Mutating a helical minibinder against an antibiotic biosynthesis monooxygenase

The target is an antibiotic biosynthesis monooxygenase from Actinomycetes, or possibly one domain of it, and the binder is a 92-residue helical miniprotein.

Target sequence: MFIVANELVVDEMNQAQFESAFAQSMRATLPGVPGLLRASLLAPRETGHGYVSTLEFESEDAYRAYLESSAFRAAHPWPGRVPLVSSSLSTYSVHTDLTGGDLAAPGE

Starting binder: SRAELRALIRYQRSQVNQGLSWLLEIYRAFKEANAELSRRFERLLARLRRLQARRVRTPAEQRRLYRRQMDVLRQMMAVLEELFRAHRRARQ

The predicted pose of the binder on its target:
């Protein structure tokens, strides 16, 4: 599993417009993307922290296919809709993954 | 005014940086597909960096600088589209 995280710092005056535009773009462009397992926009809880957009792909090859797709181009309009203070992209391979039953207490 | 110029610079710099960010995302993922195309992309990147370093004194100068930066970004995207084709050929 391959995870892409994009931190997006947005001035307070632009945050409502950013959230609306970003969520709308996610709904319009991401359904049907091959190999995309999950997509989230995380809102910061502390002043001065950025949003985090996460995409979870089956593989790095699925991510590369996404980058050359029309869905990717549609999600990145030129010029951008909302000014950002900054952005920073990171990519990850999942090292350890505990879910559902893995997190259940081992009996009483 | 000076405040108006600063606001224009912040806005247009944000737009250039957003475009550059996703071009670099693509580039890092595909740069191995063709060495000549990658060298061309990096020459354009260097040109963009030189433009980013310029100082301006008027809104007119800033708007001209922005147009040049956008033109370089469009040329960079054209190179990335050629990298996509090179990548697809290598996988066939």
């Amino acid at each position: 599993m391959f995870i892409v995280a994009n931190e997006l710092v947005v001035d307070e005056m632009n945050q409502a417009q950013f959230e609306s535009a970003f969520a709308q773009s996610m709904r319009a462009t991401l359904p049907g993307v091959p190999g995309l397992l999950r997509a989230s926009l995380l809102a910061p809880r502390e002043t001065g922290h950025g949003y985090v957009s996460t995409l979870e792909f089956e593989s790095e090859d699925a991510y590369r296919a996404y980058l050359e797709s029309s869905a990717f181009r549609a999600a990145h309009p030129w010029p951008g809709r909302v000014p950002l203070v900054s952005s920073s992209l990171s990519t990850y391979s999942v090292h350890t993954d505990l879910t559902g039953g893995d997190l259940a207490a081992p009996g009483e | 005014s000076r405040a108006e110029l600063r606001a224009l610079i912040r806005y247009q710099r944000s737009q250039v940086n957003q475009g550059l960010s996703w071009l670099l995302e693509i580039y890092r993922a595909f740069k191995e597909a063709n060495a000549e195309l990658s060298r061309r992309f990096e020459r354009l990147l260097a040109r963009l960096r030189r433009l980013q370093a310029r100082r301006v004194r008027t809104p007119a100068e800033q708007r001209r600088l922005y147009r040049r930066q956008m033109d370089v970004l469009r040329q960079m995207m054209a190179v990335l589209e050629e990298l996509f084709r090179a990548h697809r050929r290598a996988r066939q």

The site combines a helical stretch of the target, including Tyr63, Arg64, Leu67, Glu68, Phe72 and Arg73, with a loop from His76 to Leu84 and nearby strand residues such as Leu89. The binder meets it with helices 1 and 3. Every structure and effect on binding here is computed, and none is measured. Each mutant is made from the best design so far and compared with it, and mutated positions always belong to the binder.

We begin with Arg10Ala and Glu25Lys in helix 1. Arg10 has no steady contact, while Glu25 hydrogen-bonds to the target's Tyr63 and lies against Leu67 and Leu89. Compared with the starting design, this mutant shows a predicted loss of affinity. Lys25 keeps Leu89 and bonds to the target's His76, but gives up Tyr63 and Leu67. That trade is the likelier cause, since Ala10 remains out of contact.

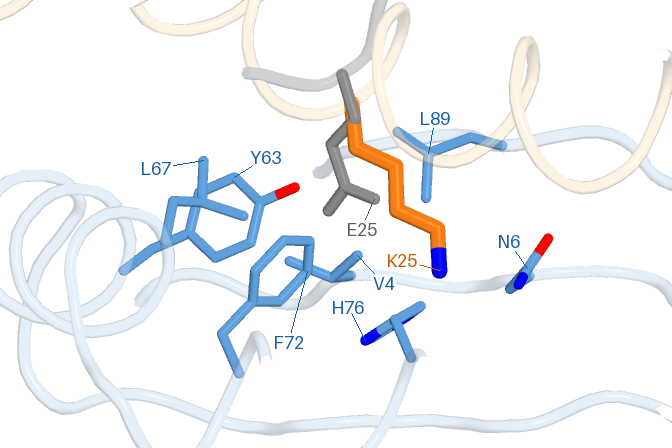
Glu25Lys near the target's Tyr63, Leu67, His76 and Leu89, with the old side chain gray, the new one orange and target residues blue. Only one of the repeated predictions is pictured each time, with dashes for its possible hydrogen bonds; the text goes by what most predictions agree on, which may be fewer bonds.

Arg85Glu reverses a charge in helix 3 that makes no lasting contact with the target. The mutant is predicted to bind about equally well and is set aside. Glu85 finds no partner either, which probably explains the indifference.

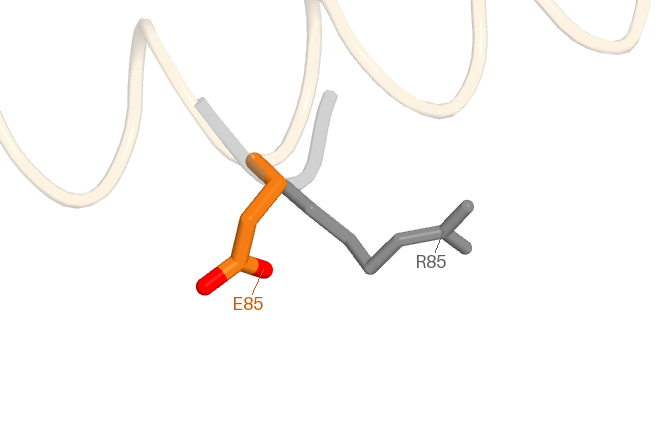
Arg85Glu, with no target residue close enough to draw.

Arg10Lys, Gln18Val and Trp22Asn come together. Arg10 is free, Gln18 bonds to the backbone of the target's Val82 and touches Leu84, and Trp22 rests against Phe72, Arg73, His76 and Trp78. The mutant looks like a far worse binder in the prediction, which cannot place it reliably. Valine cannot make glutamine's side-chain hydrogen bond and asparagine covers less surface than tryptophan, but the blame cannot be divided.

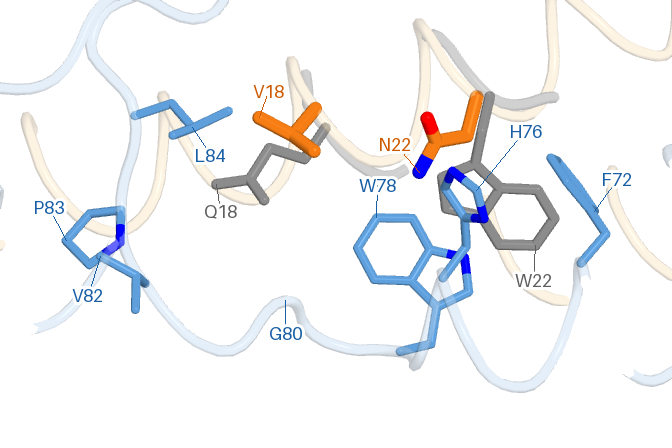
Gln18Val and Trp22Asn with the target's Phe72, His76, Trp78, Val82 and Leu84.

Glu81Asp and Phe84Met alter helix 3, where Glu81 forms a salt bridge with the target's Arg73 and Phe84 leans on Glu68. The mutant behaves as an improved binder in the model and becomes the best design so far. Both new residues keep the old partners, so the contacts do not explain the gain. A shorter acid or a more flexible hydrophobic side chain may simply fit better.

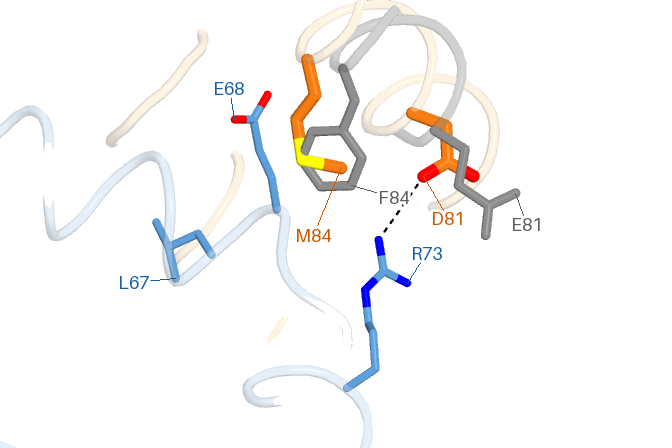
Glu81Asp and Phe84Met beside the target's Leu67, Glu68 and Arg73.

Next are Phe30Gln, Met84His and Arg91Tyr. Phe30 covers the target's Arg64, Leu67 and Glu68, Met84 also touches Glu68, and Arg91 pairs with Asp61. These mutations appear to compromise predicted binding severely, leaving no dependable binding geometry. Making two hydrophobic residues polar while removing a charge pair plausibly strips this end of the interface.

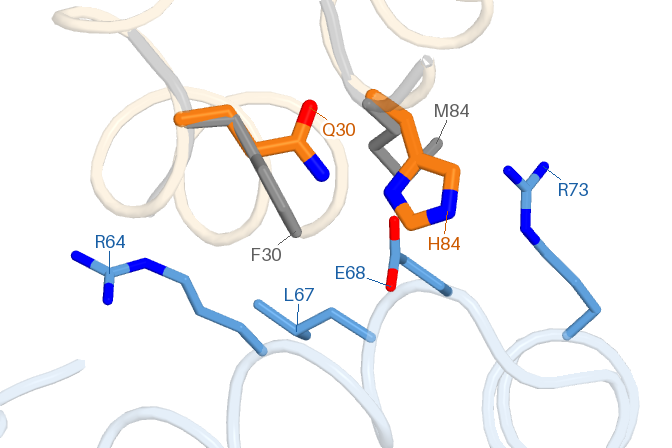
Phe30Gln and Met84His, laid onto the earlier design's pose, near the target's Arg64, Leu67 and Glu68.

Ala29Val enlarges a helix 1 residue whose backbone hydrogen-bonds to the target's Arg64. Predicted affinity shows no real change, and alanine stays. Val29 packs against Arg64 and Leu67, and the binder's Leu23 reaches the target's Trp78. However, the backbone bond goes, as do the binder's Ser21 bond to Ser87 and Glu25 contact with Leu67, so gains and losses may cancel.

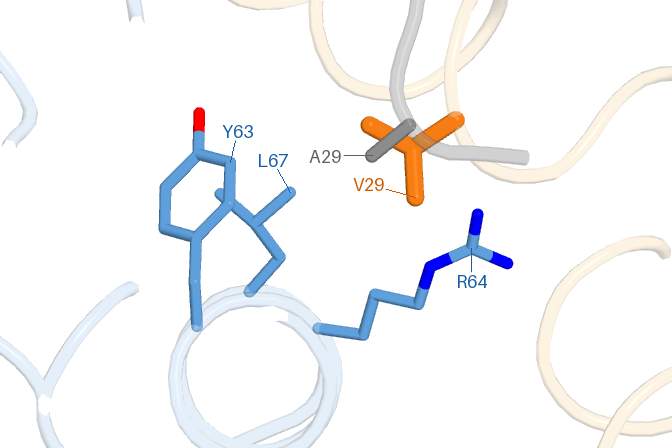
Ala29Val with the target's Tyr63, Arg64 and Leu67.

Gly19Val arrives with Asp71Ala and Leu80Asn. Gly19 only grazes the target's Trp78, and the other two have no stable contacts. The mutant is expected to bind better, and all three mutations are carried forward. Val19 and the binder's Met77 now press against Trp78, although the Ser21 bond to the target's Ser87 disappears. Filling space beside the ring is an appealing explanation, but Ala71 and Asn80, still out of contact, could contribute indirectly.

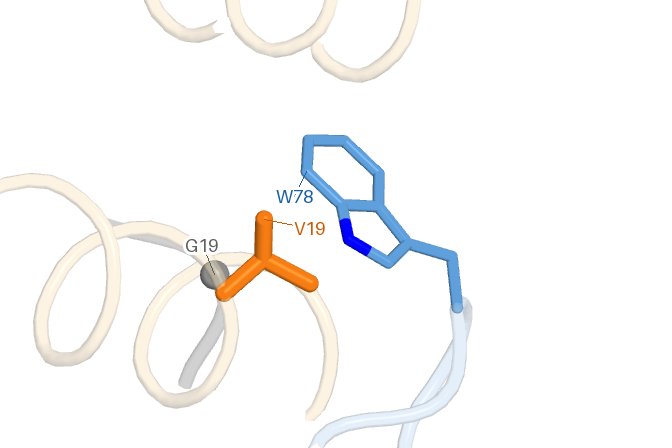
Gly19Val next to the target's Trp78.

Arg74Pro replaces a helix 3 residue that just brushes the target's Trp78. The modelled mutant looks like neither a better nor a worse binder and is not kept. Pro74 sits against Trp78, and the binder's His87 settles against the target's Arg64. Proline tends to strain helices, which may offset the added packing.

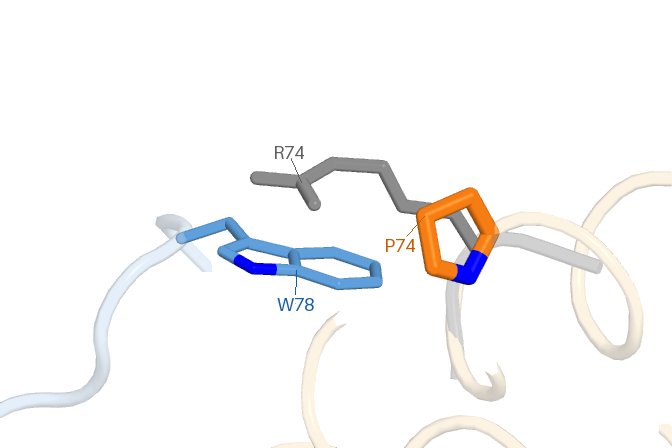
Arg74Pro next to the target's Trp78.

Glu25Lys returns alongside Arg28Lys and Ala29Gly. Glu25 holds the target's Tyr63, Leu67 and Leu89, Arg28 skims Leu89, and Ala29 bonds to Arg64. In the model, this mutant behaves as a badly compromised binder. Lys25 again abandons Tyr63 and Leu67, here for His76 and Phe72. Lys28 bonds to the Leu89 backbone and Gly29 keeps its bond, while the binder's Tyr11 loses the target's Pro83. Losing Tyr63 again looks costly, and glycine may also loosen the helix.

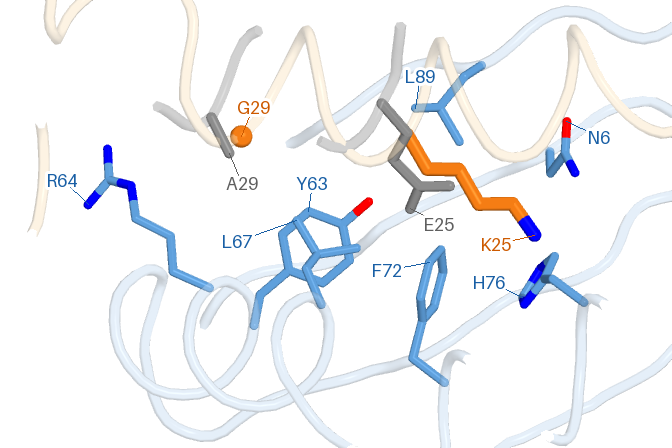
Glu25Lys and Ala29Gly among the target's Tyr63, Arg64, Leu67, Phe72, His76 and Leu89.

Trp22Ser removes a large ring that now lies on the target's His76 and Pro77. The mutation appears neutral for predicted binding and is not adopted. Ser22 still touches His76, and the binder's Ser21 regains its bond to the target's Ser87. In this design, the ring seems less important than its size suggests.

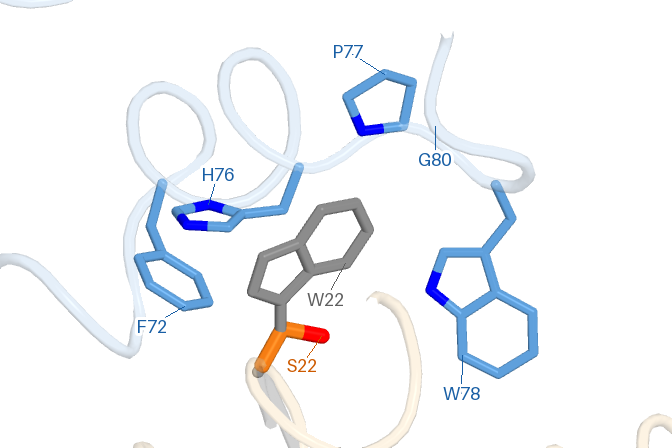
Trp22Ser with the target's Phe72, His76, Pro77 and Trp78.

Phe30Asn, Asp81Tyr and His87Trp follow. Phe30 spans the target's Arg64, Leu67 and Glu68, Asp81 currently has no steady partner, and His87 lightly touches Arg64. Against the best design so far, the mutant shows a large predicted loss of affinity. Asn30 hydrogen-bonds to Arg64, Trp87 packs against it, and Tyr81 hardly reaches the target's Arg73. The new contacts probably cannot replace the phenyl ring's broad coverage.

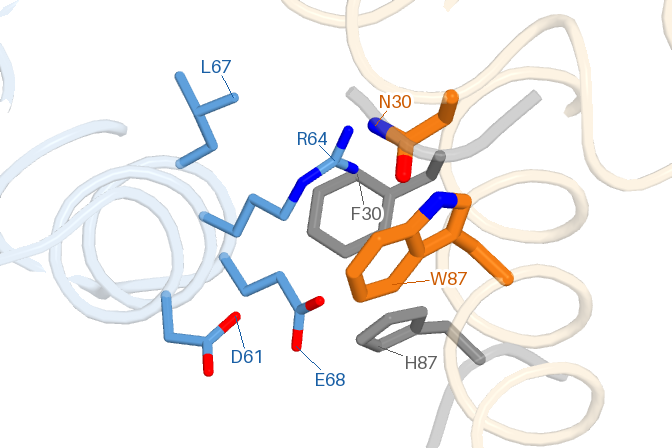
Phe30Asn and His87Trp near the target's Asp61, Arg64, Leu67 and Glu68.

Trp22Thr and Phe30Arg exchange two aromatics, the first resting on the target's His76 and Pro77 and the second on Arg64, Leu67 and Glu68. The mutant is predicted to bind far worse, with no trustworthy placement. Since serine is tolerated at 22, suspicion falls on Arg30, which would put a positive charge by the target's Arg64, though threonine is not tested alone.

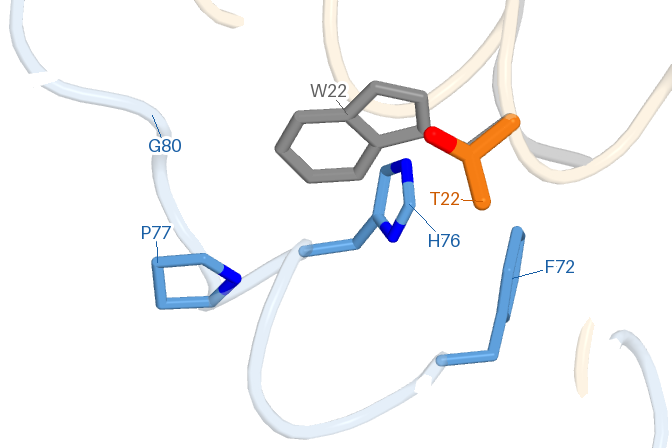
Trp22Thr, laid onto the earlier design's pose, with the target's Phe72, His76 and Pro77.

Val19Ile, Phe30Leu and Arg91Met all introduce hydrophobic side chains. Val19 touches the target's Trp78, Phe30 covers Arg64, Leu67 and Glu68, and Arg91 is only just in reach of Asp61. The computed result looks like a worse binder. Ile19 keeps Trp78, but Leu30 merely grazes Glu68 and Met91 has no lasting contact. Hydrophobicity alone may be insufficient at 30 without the ring's reach.

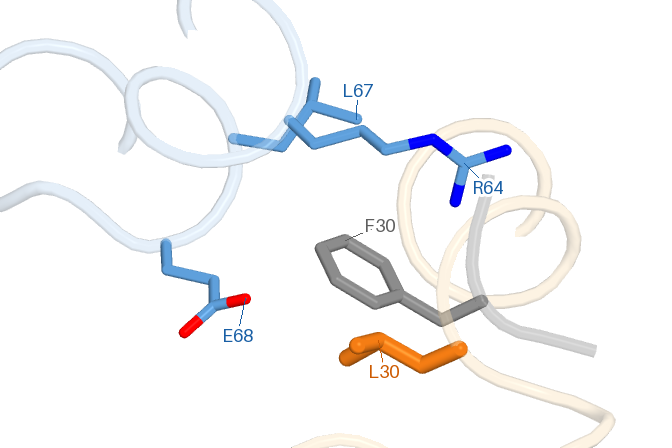
Phe30Leu with the target's Arg64, Leu67 and Glu68.

Phe30Gln is now paired with Arg88Ala. Phe30 lies across the target's Arg64, Leu67 and Glu68, and Arg88 forms a salt bridge with Glu68. The mutant behaves as a much weaker binder in the prediction. Neither replacement holds a contact. The binder's Arg91 takes over the bridge to Glu68, which suggests that the lost ring is the harder thing to replace.

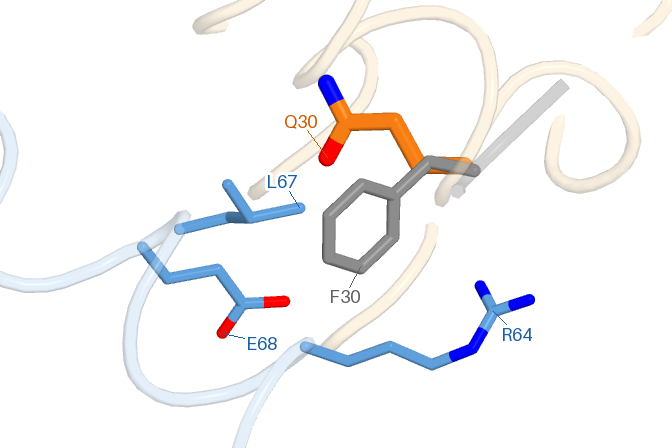
Phe30Gln with the target's Arg64, Leu67 and Glu68.

Arg89Glu flips a helix 3 charge with no regular partner on the target. It appears neutral for modelled binding and is left behind. Glu89 also stays clear of the target, so its charge probably matters little.

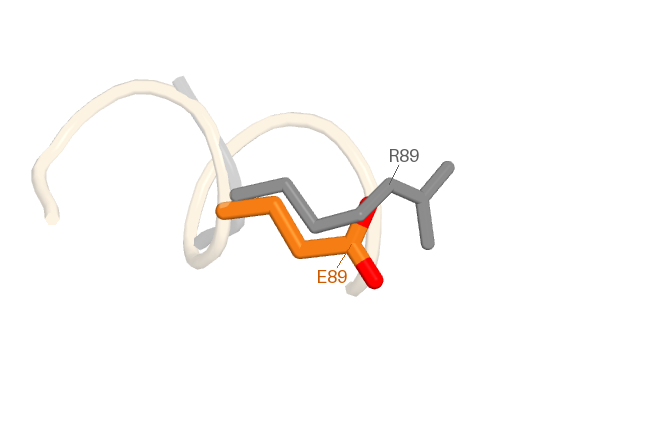
Arg89Glu, with no target residue near enough to draw.

Gln15Val and Leu23Thr change helix 1. Gln15 lies along the target's Pro79 and Gly80 and bonds to the backbone of Gly80 and Arg81, while Leu23 touches Trp78. The mutant shows a predicted drop in affinity. Both new residues lose contact, and the binder's Tyr11 and Met77 let go of the target's Pro83 and Trp78, respectively. The shorter side chains probably loosen the hold on the whole loop.

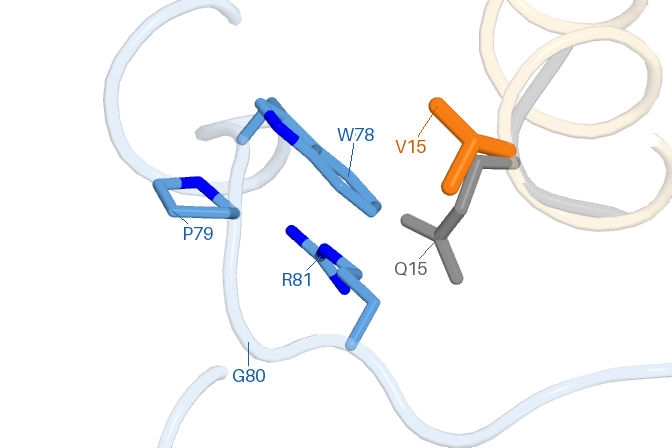
Gln15Val by the target's Trp78, Pro79, Gly80 and Arg81.

Ala29Leu revisits the residue whose backbone bonds to the target's Arg64. The mutant is expected to bind worse. Leu29 keeps that bond and packs against Tyr63 and Arg64, but the binder's Glu25 and Phe30 both lose the target's Leu67, and Trp22 shifts toward it. Where valine is tolerated, the larger leucine seems to displace its neighbors.

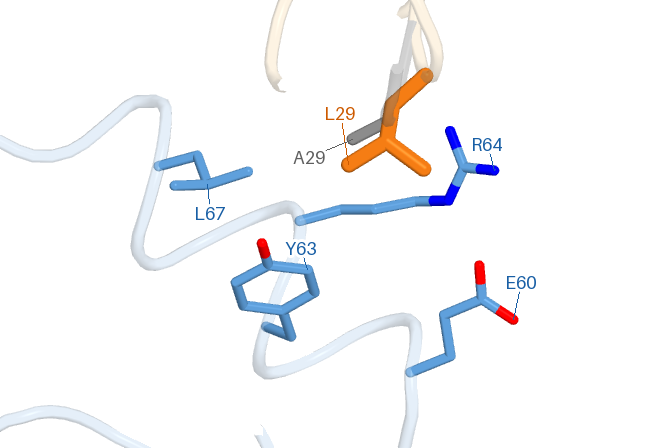
Ala29Leu among the target's Glu60, Tyr63, Arg64 and Leu67.

Tyr66Phe and Met84Gln alter residues that skim the target's Pro79 and lean on Glu68, respectively. The prediction makes this look like a worse binder. Phe66 loses contact, while Gln84 keeps Glu68 and adds a bond to the target's Leu67 backbone. The contacts offer no clear explanation, though burying a polar amide may carry a cost.

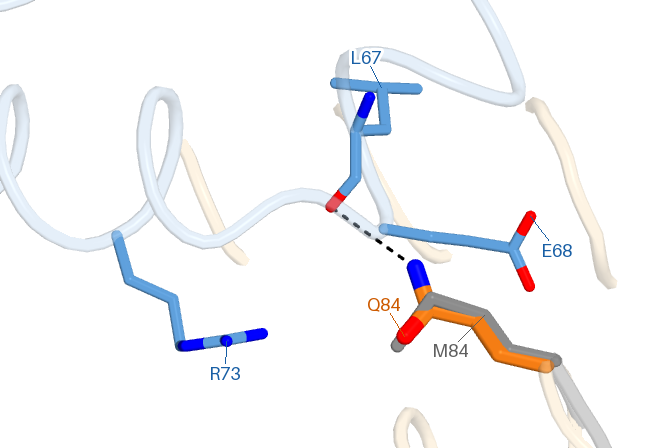
Met84Gln beside the target's Leu67, Glu68 and Arg73.

Met77Asp puts an acid where methionine rests against the target's Trp78. The mutant behaves as an improved binder in the model and is kept. Asp77 retains Trp78 and adds a salt bridge to the target's Arg73, while the binder's Trp22 also reaches Trp78. This mutation stands alone, and gaining a charge partner while staying against the ring is the likely benefit.

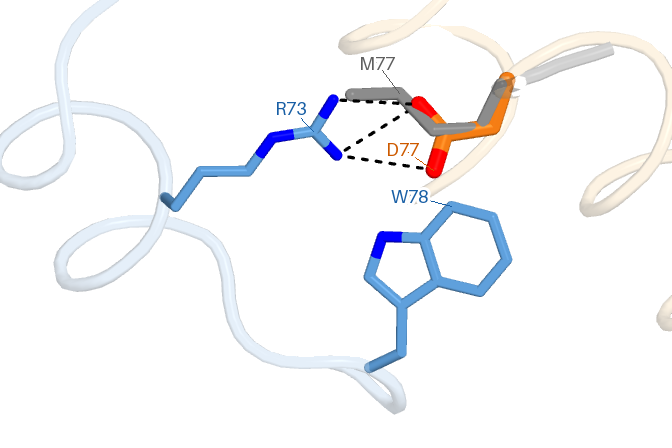
Met77Asp with the target's Arg73 and Trp78.

That mutant is the best overall, carrying Gly19Val, Asp71Ala, Met77Asp, Leu80Asn, Glu81Asp and Phe84Met. It is predicted to bind far better than the starting design, with a confidently modelled interface.

Final binder: SRAELRALIRYQRSQVNQVLSWLLEIYRAFKEANAELSRRFERLLARLRRLQARRVRTPAEQRRLYRRQMAVLRQMDAVNDELMRAHRRARQ

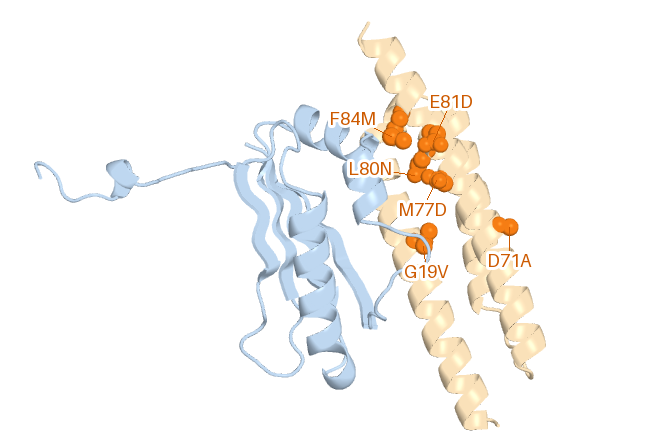
The final complex, with the target pale blue, the binder pale orange and side chains that differ from the start as orange spheres.

The predictions favor a binder that surrounds the target's Trp78 with hydrophobic side chains, here including Val19, Leu23, Met70 and Leu73, and offers the target's Arg73 short acids at 77 and 81. They favor glutamines at 15 and 18 along the target's loop and Glu25 bonded to its Tyr63. Across the target's Arg64, Leu67 and Glu68 they favor Phe30, flanked by alanine or valine at 29 and by Met84, with the binder's Arg88 and Arg91 pairing with the target's Glu68 and Asp61.

The predictions argue against lysine at 25, leucine at 29, shortening 15 and 23 together and, most consistently, replacing Phe30, although only the leucine is tested alone. The binder's position 22 can accept serine, and charge reversal at 85 or 89 makes little predicted difference.